Client: Which surface of the target does this binder cover?

Consultant: Mostly a stretch of beta strands and their adjoining loops, where hydrophobic side chains lie among charged ones. The target is a beta-lactamase-inhibitor-like PepSY-like domain-containing protein from Akkermansia. Every structure and binding outcome here is predicted, and none is measured.

Client: The target sequence is: MNLRKKLAFAVMALAIPSSWADIPESSVSSAAVFAVKKAWPRAGFIEWELSGSGKLYEAEFNINGFEFDVKVDPEGKILRVKEEIAVSALPGPVRAAALKPYPGGRIKEAEKVTEGGVIRYKVEVVDHLDDYDVLLTPEGDILYVDH

The starting minibinder, 94 residues long, is: SPPPLTLEKLFARVREAARVLVNEAYDEYSKEEKERMTEEVYQSAKAKVEARLAEKGITDLNDPATEREIAAINNQALREGLKELAEKLEKEAQ

In silico complex, binder last:
Amino acid sequence: MNLRKKLAFAVMALAIPSSWADIPESSVSSAAVFAVKKAWPRAGFIEWELSGSGKLYEAEFNINGFEFDVKVDPEGKILRVKEEIAVSALPGPVRAAALKPYPGGRIKEAEKVTEGGVIRYKVEVVDHLDDYDVLLTPEGDILYVDH
Amino acid sequence: SPPPLTLEKLFARVREAARVLVNEAYDEYSKEEKERMTEEVYQSAKAKVEARLAEKGITDLNDPATEREIAAINNQALREGLKELAEKLEKEAQ
């Protein structure tokens, strides 16, 4: 279960908008379903949600233990891909830059985000008792740190 | 070895971060609206970064001892700019 479903559960208890609730695949446009299944033919069961105030879909699935979250419009245009990746799959510059501010830190999780043809990495660094979500370019420029 | 960080490159990173954060927070807005909103957040954050760097006397952007402090300045400036945007949008929706 991904982080979004855990948040959606708590938020549904507070009567949150339906864009966080699963919808059946039969309610998703054929173009969107086709686009996702064509791009990721090894996807298992796909969980679908409305997004963007009901104008978009999010497809959530797992391939070989790695989570994907794909935002797609009703015409089948893939708008954003969030992909969990192995820490070892991080580009060297990204791994080095994420660790540099945190001596003794280690990378716990890594995510590749592609949106509009632009790639970014979100790297969870654990340093002592703190967790940092570091957002980086592929060249290793730190853009934002969420603590 | 990576090229030295310049003030120009620091602000380019602030602008790119503003774009990512606005795009994630306001995905229901048009591309044109999100570009305008990004610029608003960027200009606010840039001004705050400039003020804070001056206040703290940070002139060498490549001093390893201040790297985390510069990142913290950027992060806080971006959070404050996003808050200002959210407050403006809430007011306009009335």
């Amino acid at each position: 279960m991904n982080l979004r479903k855990k948040l959606a559960f708590a938020v549904m208890a507070l009567a949150i908008p339906s864009s966080w609730a699963d919808i059946p695949e039969s309610s998703v446009s054929s173009a969107a379903v086709f686009a996702v299944k064509k791009a990721w033919p090894r996807a298992g069961f796909i969980e679908w949600e409305l997004s963007g105030s009901g104008k978009l879909y999010e497809a959530e699935f797992n391939i070989n233990g790695f989570e994907f979250d794909v935002k797609v419009d009703p015409e089948g245009k893939i708008l954003r891909v969030k992909e969990e990746i192995a820490v070892s799959a991080l580009p060297g510059p990204v791994r080095a830059a994420a660790l540099k501010p945190y001596p003794g830190g280690r990378i716990k999780e890594a995510e590749k985000v592609t949106e509009g043809g632009v790639i970014r990495y979100k790297v969870e660094v654990v340093d002592h008792l703190d967790d940092y979500d570091v957002l980086l370019t592929p060249e290793g420029d730190i853009l934002y740190v969420d603590h | 070895s990576p090229p030295p960080l310049t003030l120009e490159k620091l602000f380019a990173r602030v602008r790119e971060a503003a774009r990512v954060l606005v795009n994630e927070a306001y995905d229901e807005y048009s591309k044109e609206e999100k570009e305008r909103m990004t610029e608003e957040v960027y200009q606010s954050a840039k001004a705050k970064v400039e003020a804070r760097l001056a206040e703290k006397g940070i002139t060498d952007l490549n001093d390893p001892a201040t790297e985390r402090e510069i990142a913290a300045i950027n992060n806080q400036a971006l959070r404050e700019g996003l808050k200002e945007l959210a407050e403006k949008l809430e007011k306009e929706a009335q």

How do they meet?

Consultant: The binder's helix 1 lies against target L135, L143 and Y144, with salt bridges to target D141 and R120. The following loop reaches target G52, S53 and K71, and helix 3 covers target K100 to Y102, Y144 and V145. All mutations are in the binder, and each round builds on the best design so far.

Client: Round 1 is E28Y, at a loop residue resting against target G52 and S53. Is my colleague right to expect poorer binding?

Consultant: No, predicted binding is comparable, and the starting design stays. The tyrosine keeps target S53 and trades target G52 for P17, apparently an even exchange.

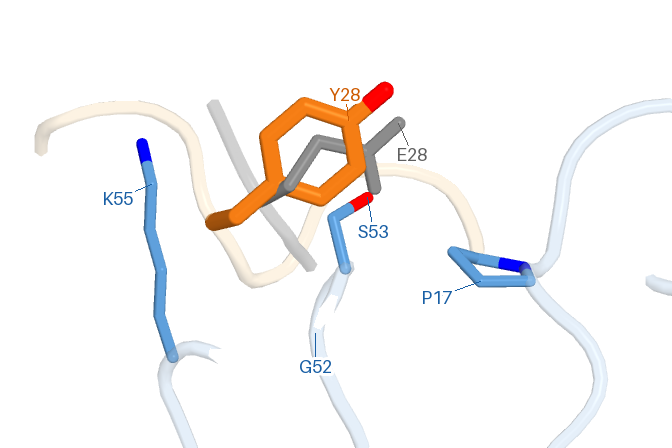
E28Y near target P17, G52, S53 and K55, with the old side chain gray, the new one orange and target residues blue. These views use one predicted model apiece and draw its polar contacts as dashes; a bond that most other predictions lack is treated as absent in the text.

Client: Round 2 is R13K/A17Y/R68Y. In helix 1, R13 forms a salt bridge with target D141, and both R13 and A17 touch target L143. In helix 3, R68 meets target Y102 and hydrogen-bonds to the target's P101 backbone. Does this favor binding or disfavor it?

Consultant: The prediction strongly disfavors it and gives no reliable pose. Tyrosine may be too large for the alanine's place, but any of the three could be responsible.

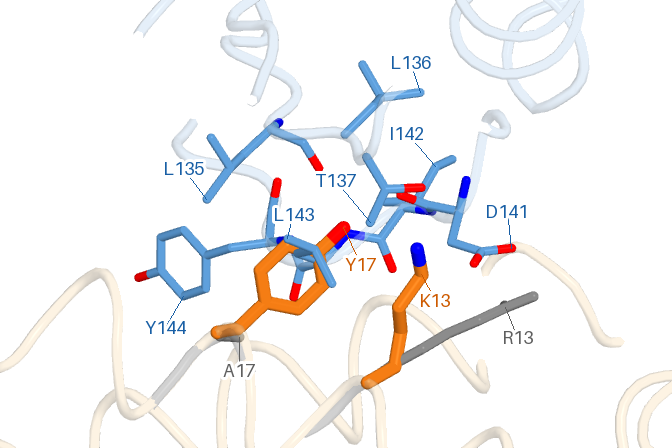
A17Y and R13K laid onto the earlier pose, near target D141, L143 and Y144.

Client: Round 3 is A17I/N75L. A17 sits on target L143, while N75, in helix 3, contacts target Y144 and V145 and hydrogen-bonds to the latter's backbone. Where does this land relative to the best design so far?

Consultant: Far below it, with no dependable placement predicted. Leucine's side chain cannot make that hydrogen bond, and isoleucine may crowd helix 1, so either could contribute.

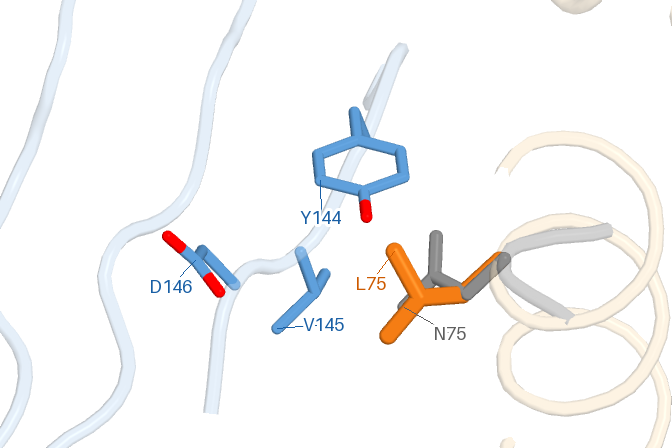
N75L laid onto the earlier pose, near target Y144, V145 and D146.

Client: Round 4 is K9E, at a helix 1 lysine that only grazes target D141. Is it likely to harm binding?

Consultant: Yes, it is predicted to be very harmful, and the binder finds no clear pose. So faint a contact explains little, but charge acts at a distance, and glutamate may repel target D141.

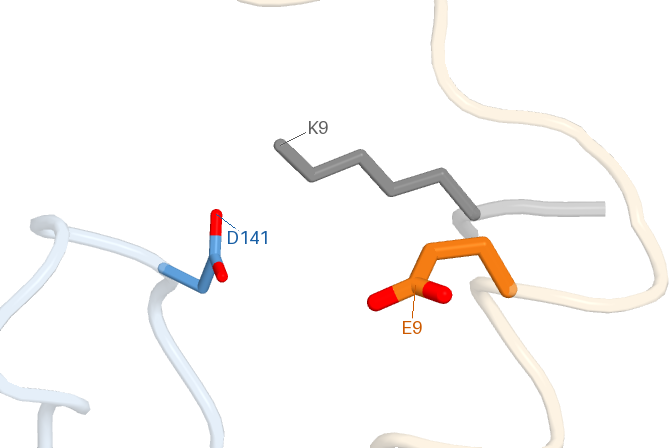
K9E beside target D141.

Client: Round 5 is R13S, replacing the arginine that pairs with target D141 and leans on target L143. What is the expected outcome?

Consultant: Binding is likely much impaired, with no trustworthy pose. Serine is short and uncharged, so it probably supplies neither the salt bridge nor the packing.

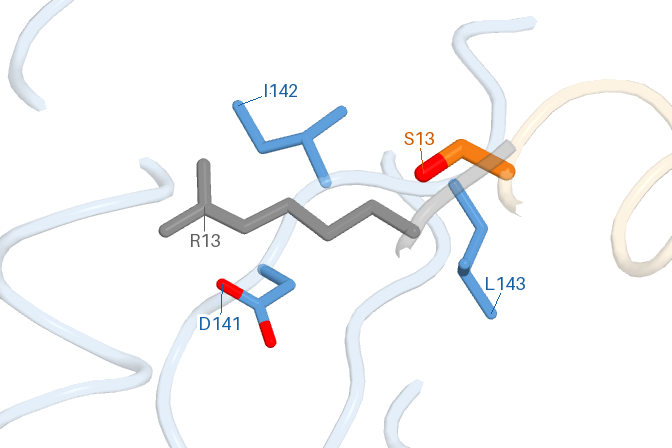
R13S beside target D141, I142 and L143.

Client: Round 6 is L21W/E24Y/R79N. In helix 1, L21 rests on target Y144 and E24 brushes target K82. In helix 3, R79 lightly touches target Y144 and V145. Is binding lower or higher afterward?

Consultant: Far lower in the prediction, which leaves the complex unresolved. Two bulky aromatics may not fit along helix 1, though their effects cannot be separated from that of R79N.

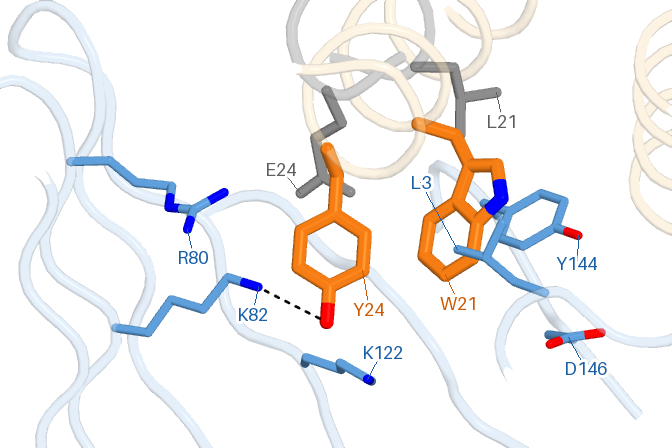
E24Y and L21W near target R80, K82 and Y144.

Client: Round 7 is R19E, at a helix 1 position with no consistent target contact. My colleague expects it to bind more poorly. Do you agree?

Consultant: No, it is predicted to bind much more strongly, and R19E is carried forward. The glutamate only skims target R120, so direct contact hardly explains the gain. It plausibly replaces repulsion between two arginines with attraction.

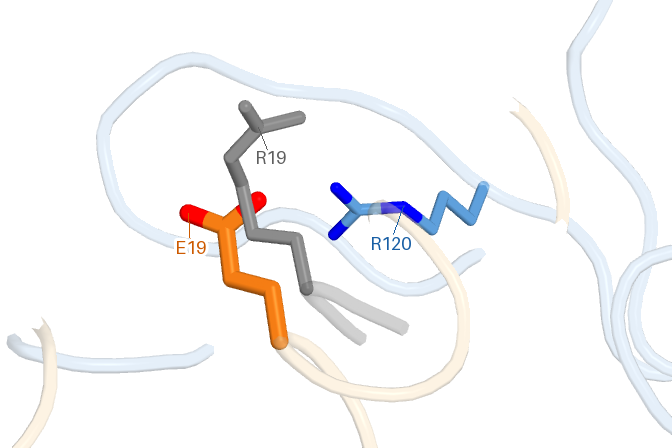
R19E beside target R120.

Client: Round 8 is D27E/N75V. Loop residue D27 touches target L56 and forms a salt bridge with target K71, but lies near the target's negative E58. N75 bonds to the target's V145 backbone. Does the pair favor binding?

Consultant: It disfavors predicted binding. E27 keeps those neighbors, including the like charge, and adds a hydrogen bond to the target's G52 backbone. V75 still packs but loses its hydrogen bond, and the salt bridge from binder E67 to target K100 disappears. Those losses may outweigh the gain.

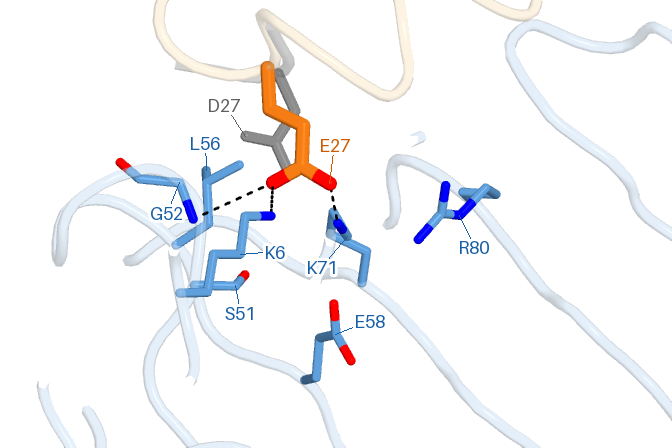
D27E near target G52, L56, E58 and K71.

Client: Round 9 is A17R/N75S, changing the alanine on target L143 and the asparagine on target Y144 and V145. Where does this variant land?

Consultant: Far below the best design so far, with no convincing pose computed. A long, charged arginine may fit poorly against the target's leucine, although this round does not isolate it.

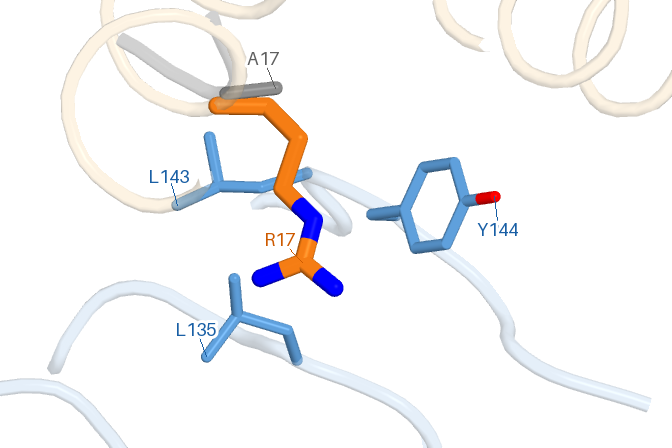
A17R laid onto the earlier pose, near target L135, L143 and Y144.

Client: Round 10 is R13H, at the arginine contacting target D141 and L143. Is that likely to be harmful?

Consultant: Yes, predicted binding is weaker. Histidine still touches both residues but loses the salt bridge. Together with R13S, this suggests that the position needs positive charge as well as packing.

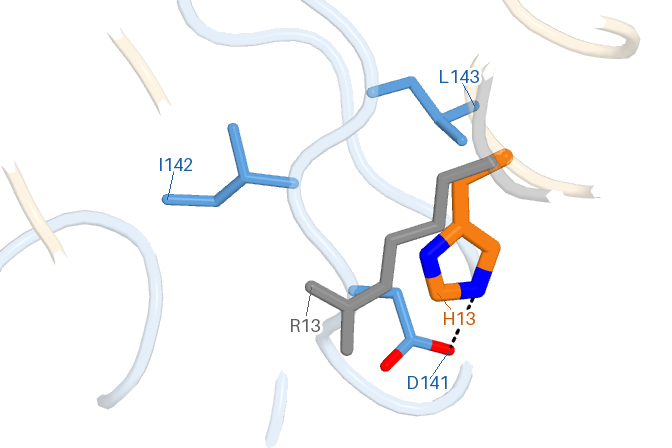
R13H beside target D141, I142 and L143.

Client: Round 11 is D27P/A71I/K91R. D27 contacts target L56 and K71, close to target E58, while A71 and K91, in helix 3, make no regular contact. What outcome should I expect?

Consultant: Binding is predicted to improve, and all three are carried forward. P27 keeps the packing and sheds both the salt bridge and the nearby like charge. I71 reaches target P101 and V145, while R91 stays out of contact. The pose shifts, bringing binder N23 onto target E115, binder E28 onto target K55 and binder E67 onto target P101. Added hydrophobic contact and reduced repulsion may both help, but neither is isolated.

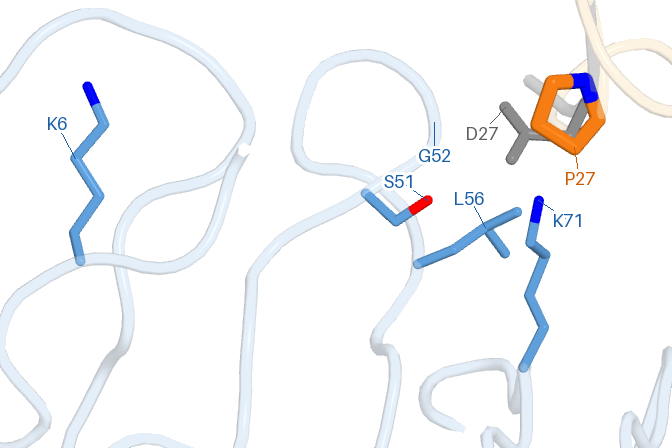
D27P near target G52, L56 and K71.

Client: Round 12 is N23M/E28Q/R68K. N23, in helix 1, touches target E115. E28 meets target G52 and K55 and hydrogen-bonds to target S53. R68 lies on target P101 and Y102, now hydrogen-bonding to target Y132. Does binding go up or down?

Consultant: Sharply down, as modelled. M23 and Q28 keep their contacts, but K68 retains only target P101. Losing the arginine's hold on the tyrosines may matter, as may removing a negative charge beside target K55.

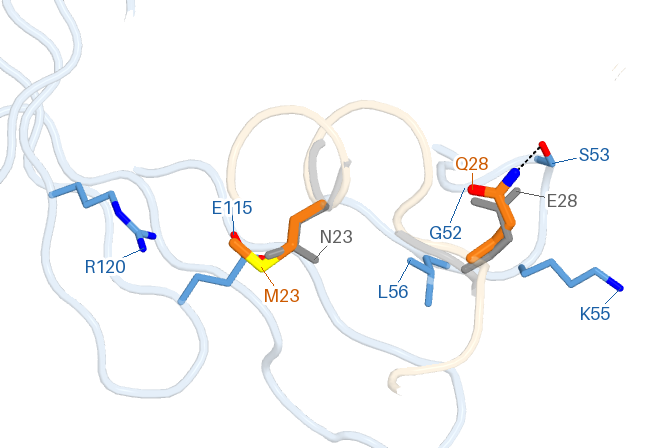
E28Q and N23M near target S53, K55 and E115.

Client: Round 13 is E67N/L78Y/R79M, all in helix 3. E67 forms a salt bridge with target K100, L78 presses against target Y144, and R79 hydrogen-bonds to that tyrosine. My colleague suspects poorer binding. What is your opinion?

Consultant: The prediction agrees: binding is far poorer, with no credible pose. Giving up the salt bridge and disturbing the fit around target Y144 are both plausible causes.

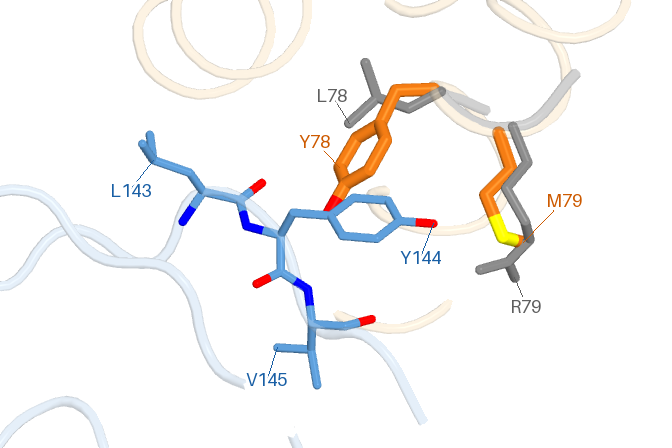
L78Y and R79M laid onto the earlier pose, near target L143, Y144 and V145.

Client: Round 14 is R68W alone, at the arginine contacting target P101, Y102 and Y132. Is binding favored or disfavored?

Consultant: Heavily disfavored in the prediction. Tryptophan still lies on target P101 and Y102 and bonds to the proline's backbone, but the bond to target Y132 is gone. The pose moves, and binder N23, E28 and E67 lose the packing gained in round 11. The rigid ring probably cannot match arginine's flexible reach.

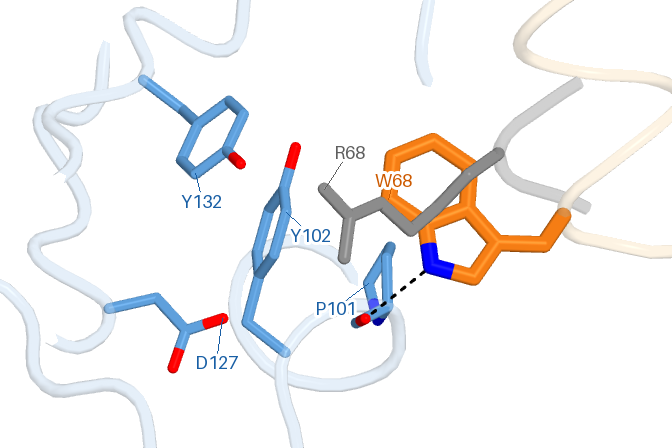
R68W near target P101, Y102 and Y132.

Client: Round 15 is L21A/E67R, changing a leucine on target Y144 and the glutamate paired with target K100. Is harm likely?

Consultant: Yes, severe harm is predicted, and the binder's placement is uncertain. Alanine may leave a gap by the tyrosine, and arginine may repel the lysine.

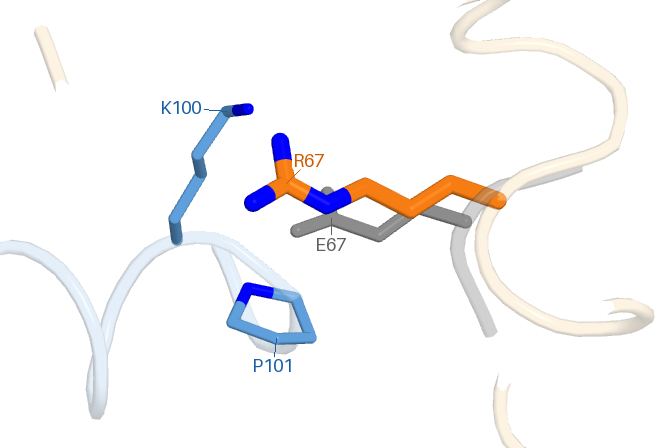
E67R laid onto the earlier pose, near target K100 and P101.

Client: Round 16 is R13K/A17L/R68E. R13 pairs with target D141, A17 sits on target L143, and R68 contacts target P101, Y102 and Y132. What is the expected result?

Consultant: Binding is likely greatly impaired, with no reliable pose to inspect. Every enlargement of A17 fares badly, which suggests tight space, but each comes with other mutations. Here, replacing either arginine could also be costly.

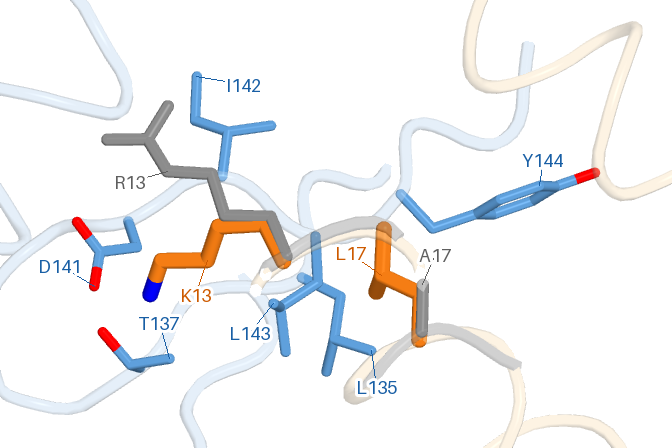
R13K and A17L laid onto the earlier pose, near target L135, D141 and L143.

Client: Round 17 is E28D/D60N/R79V. E28 contacts target G52, S53 and K55, loop residue D60 has no lasting contact, and R79 bonds to target Y144. Is binding lower or higher?

Consultant: Predicted binding is far lower, without a well-defined pose. Aspartate may be too short for the loop's contacts, and valine cannot replace the arginine's hydrogen bond, but the cause remains open.

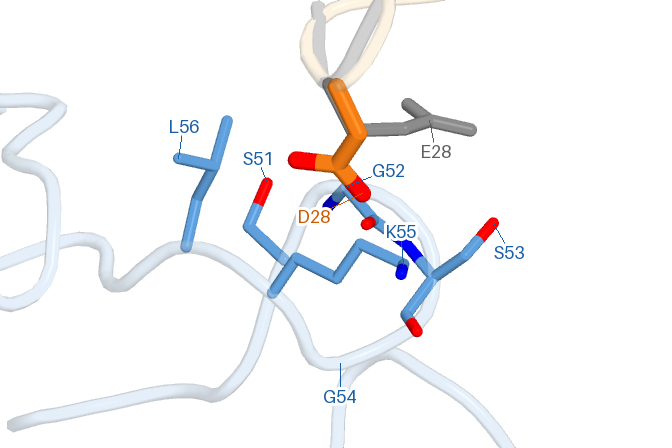
E28D laid onto the earlier pose, near target G52, S53 and K55.

Client: Round 18 is L7K/N75S. L7, in helix 1, makes no sustained target contact. N75 lies against target Y144 and V145 and bonds to the latter's backbone. Does binding rise or fall?

Consultant: It is predicted to rise, and both mutations are kept. K7 stays off the target, while S75 preserves the packing and the hydrogen bond. Binder I71 gains target I142, and binder R79 settles against target Y144 and bonds to the target's V145 backbone, although binder E67 leaves target P101. The smaller serine may let helix 3 sit closer, but L7K could contribute too. This also points toward A17R as the trouble in round 9, albeit in a different background.

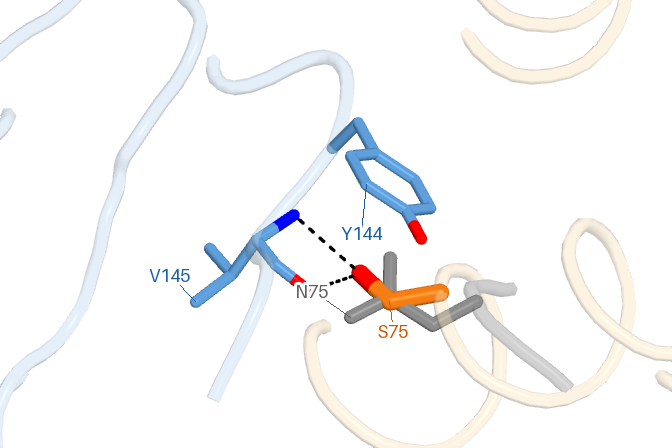
N75S beside target Y144 and V145.

Client: Which design is best overall?

Consultant: The one carrying L7K/R19E/D27P/A71I/N75S/K91R. It is predicted to bind far better than the start, with a confidently modelled interface. Its sequence is: SPPPLTKEKLFARVREAAEVLVNEAYPEYSKEEKERMTEEVYQSAKAKVEARLAEKGITDLNDPATEREIIAINSQALREGLKELAEKLEREAQ

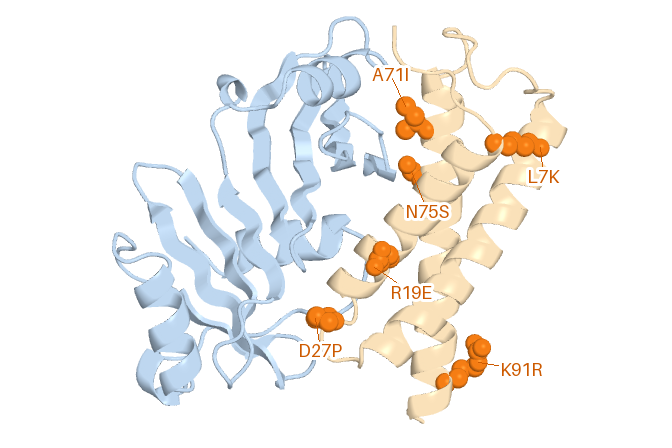
The whole final complex, with the target pale blue, the binder pale orange and side chains that differ from the start as orange spheres.

Client: What does this target want from a binder?

Consultant: The predictions favor a closely fitted hydrophobic center. Binder A17, V20, L21 and L78 cover target L135, L143 and Y144, and binder I71 reaches target P101, I142 and V145. Position 17 seems best kept small, and position 75 small and able to hydrogen-bond to the target backbone, though both lessons rest on combined mutations.

Around that center, they favor complementary charges: arginine at 13 for target D141, and glutamates at 16 and 19 near target R120, at 24 for target R80 and K82, and at 67 for target K100. Arginines at 68 and 79 combine packing with hydrogen bonds to target tyrosines. In the loop, proline at 27 fits against target L56 and K71, and glutamate at 28 against target S53 and K55.

The clearest things to avoid, each shown by a single mutation, are serine or histidine at 13, tryptophan at 68 and glutamate at 9. Positions 9 and 19 suggest matching the target's local charge even where a side chain scarcely reaches it.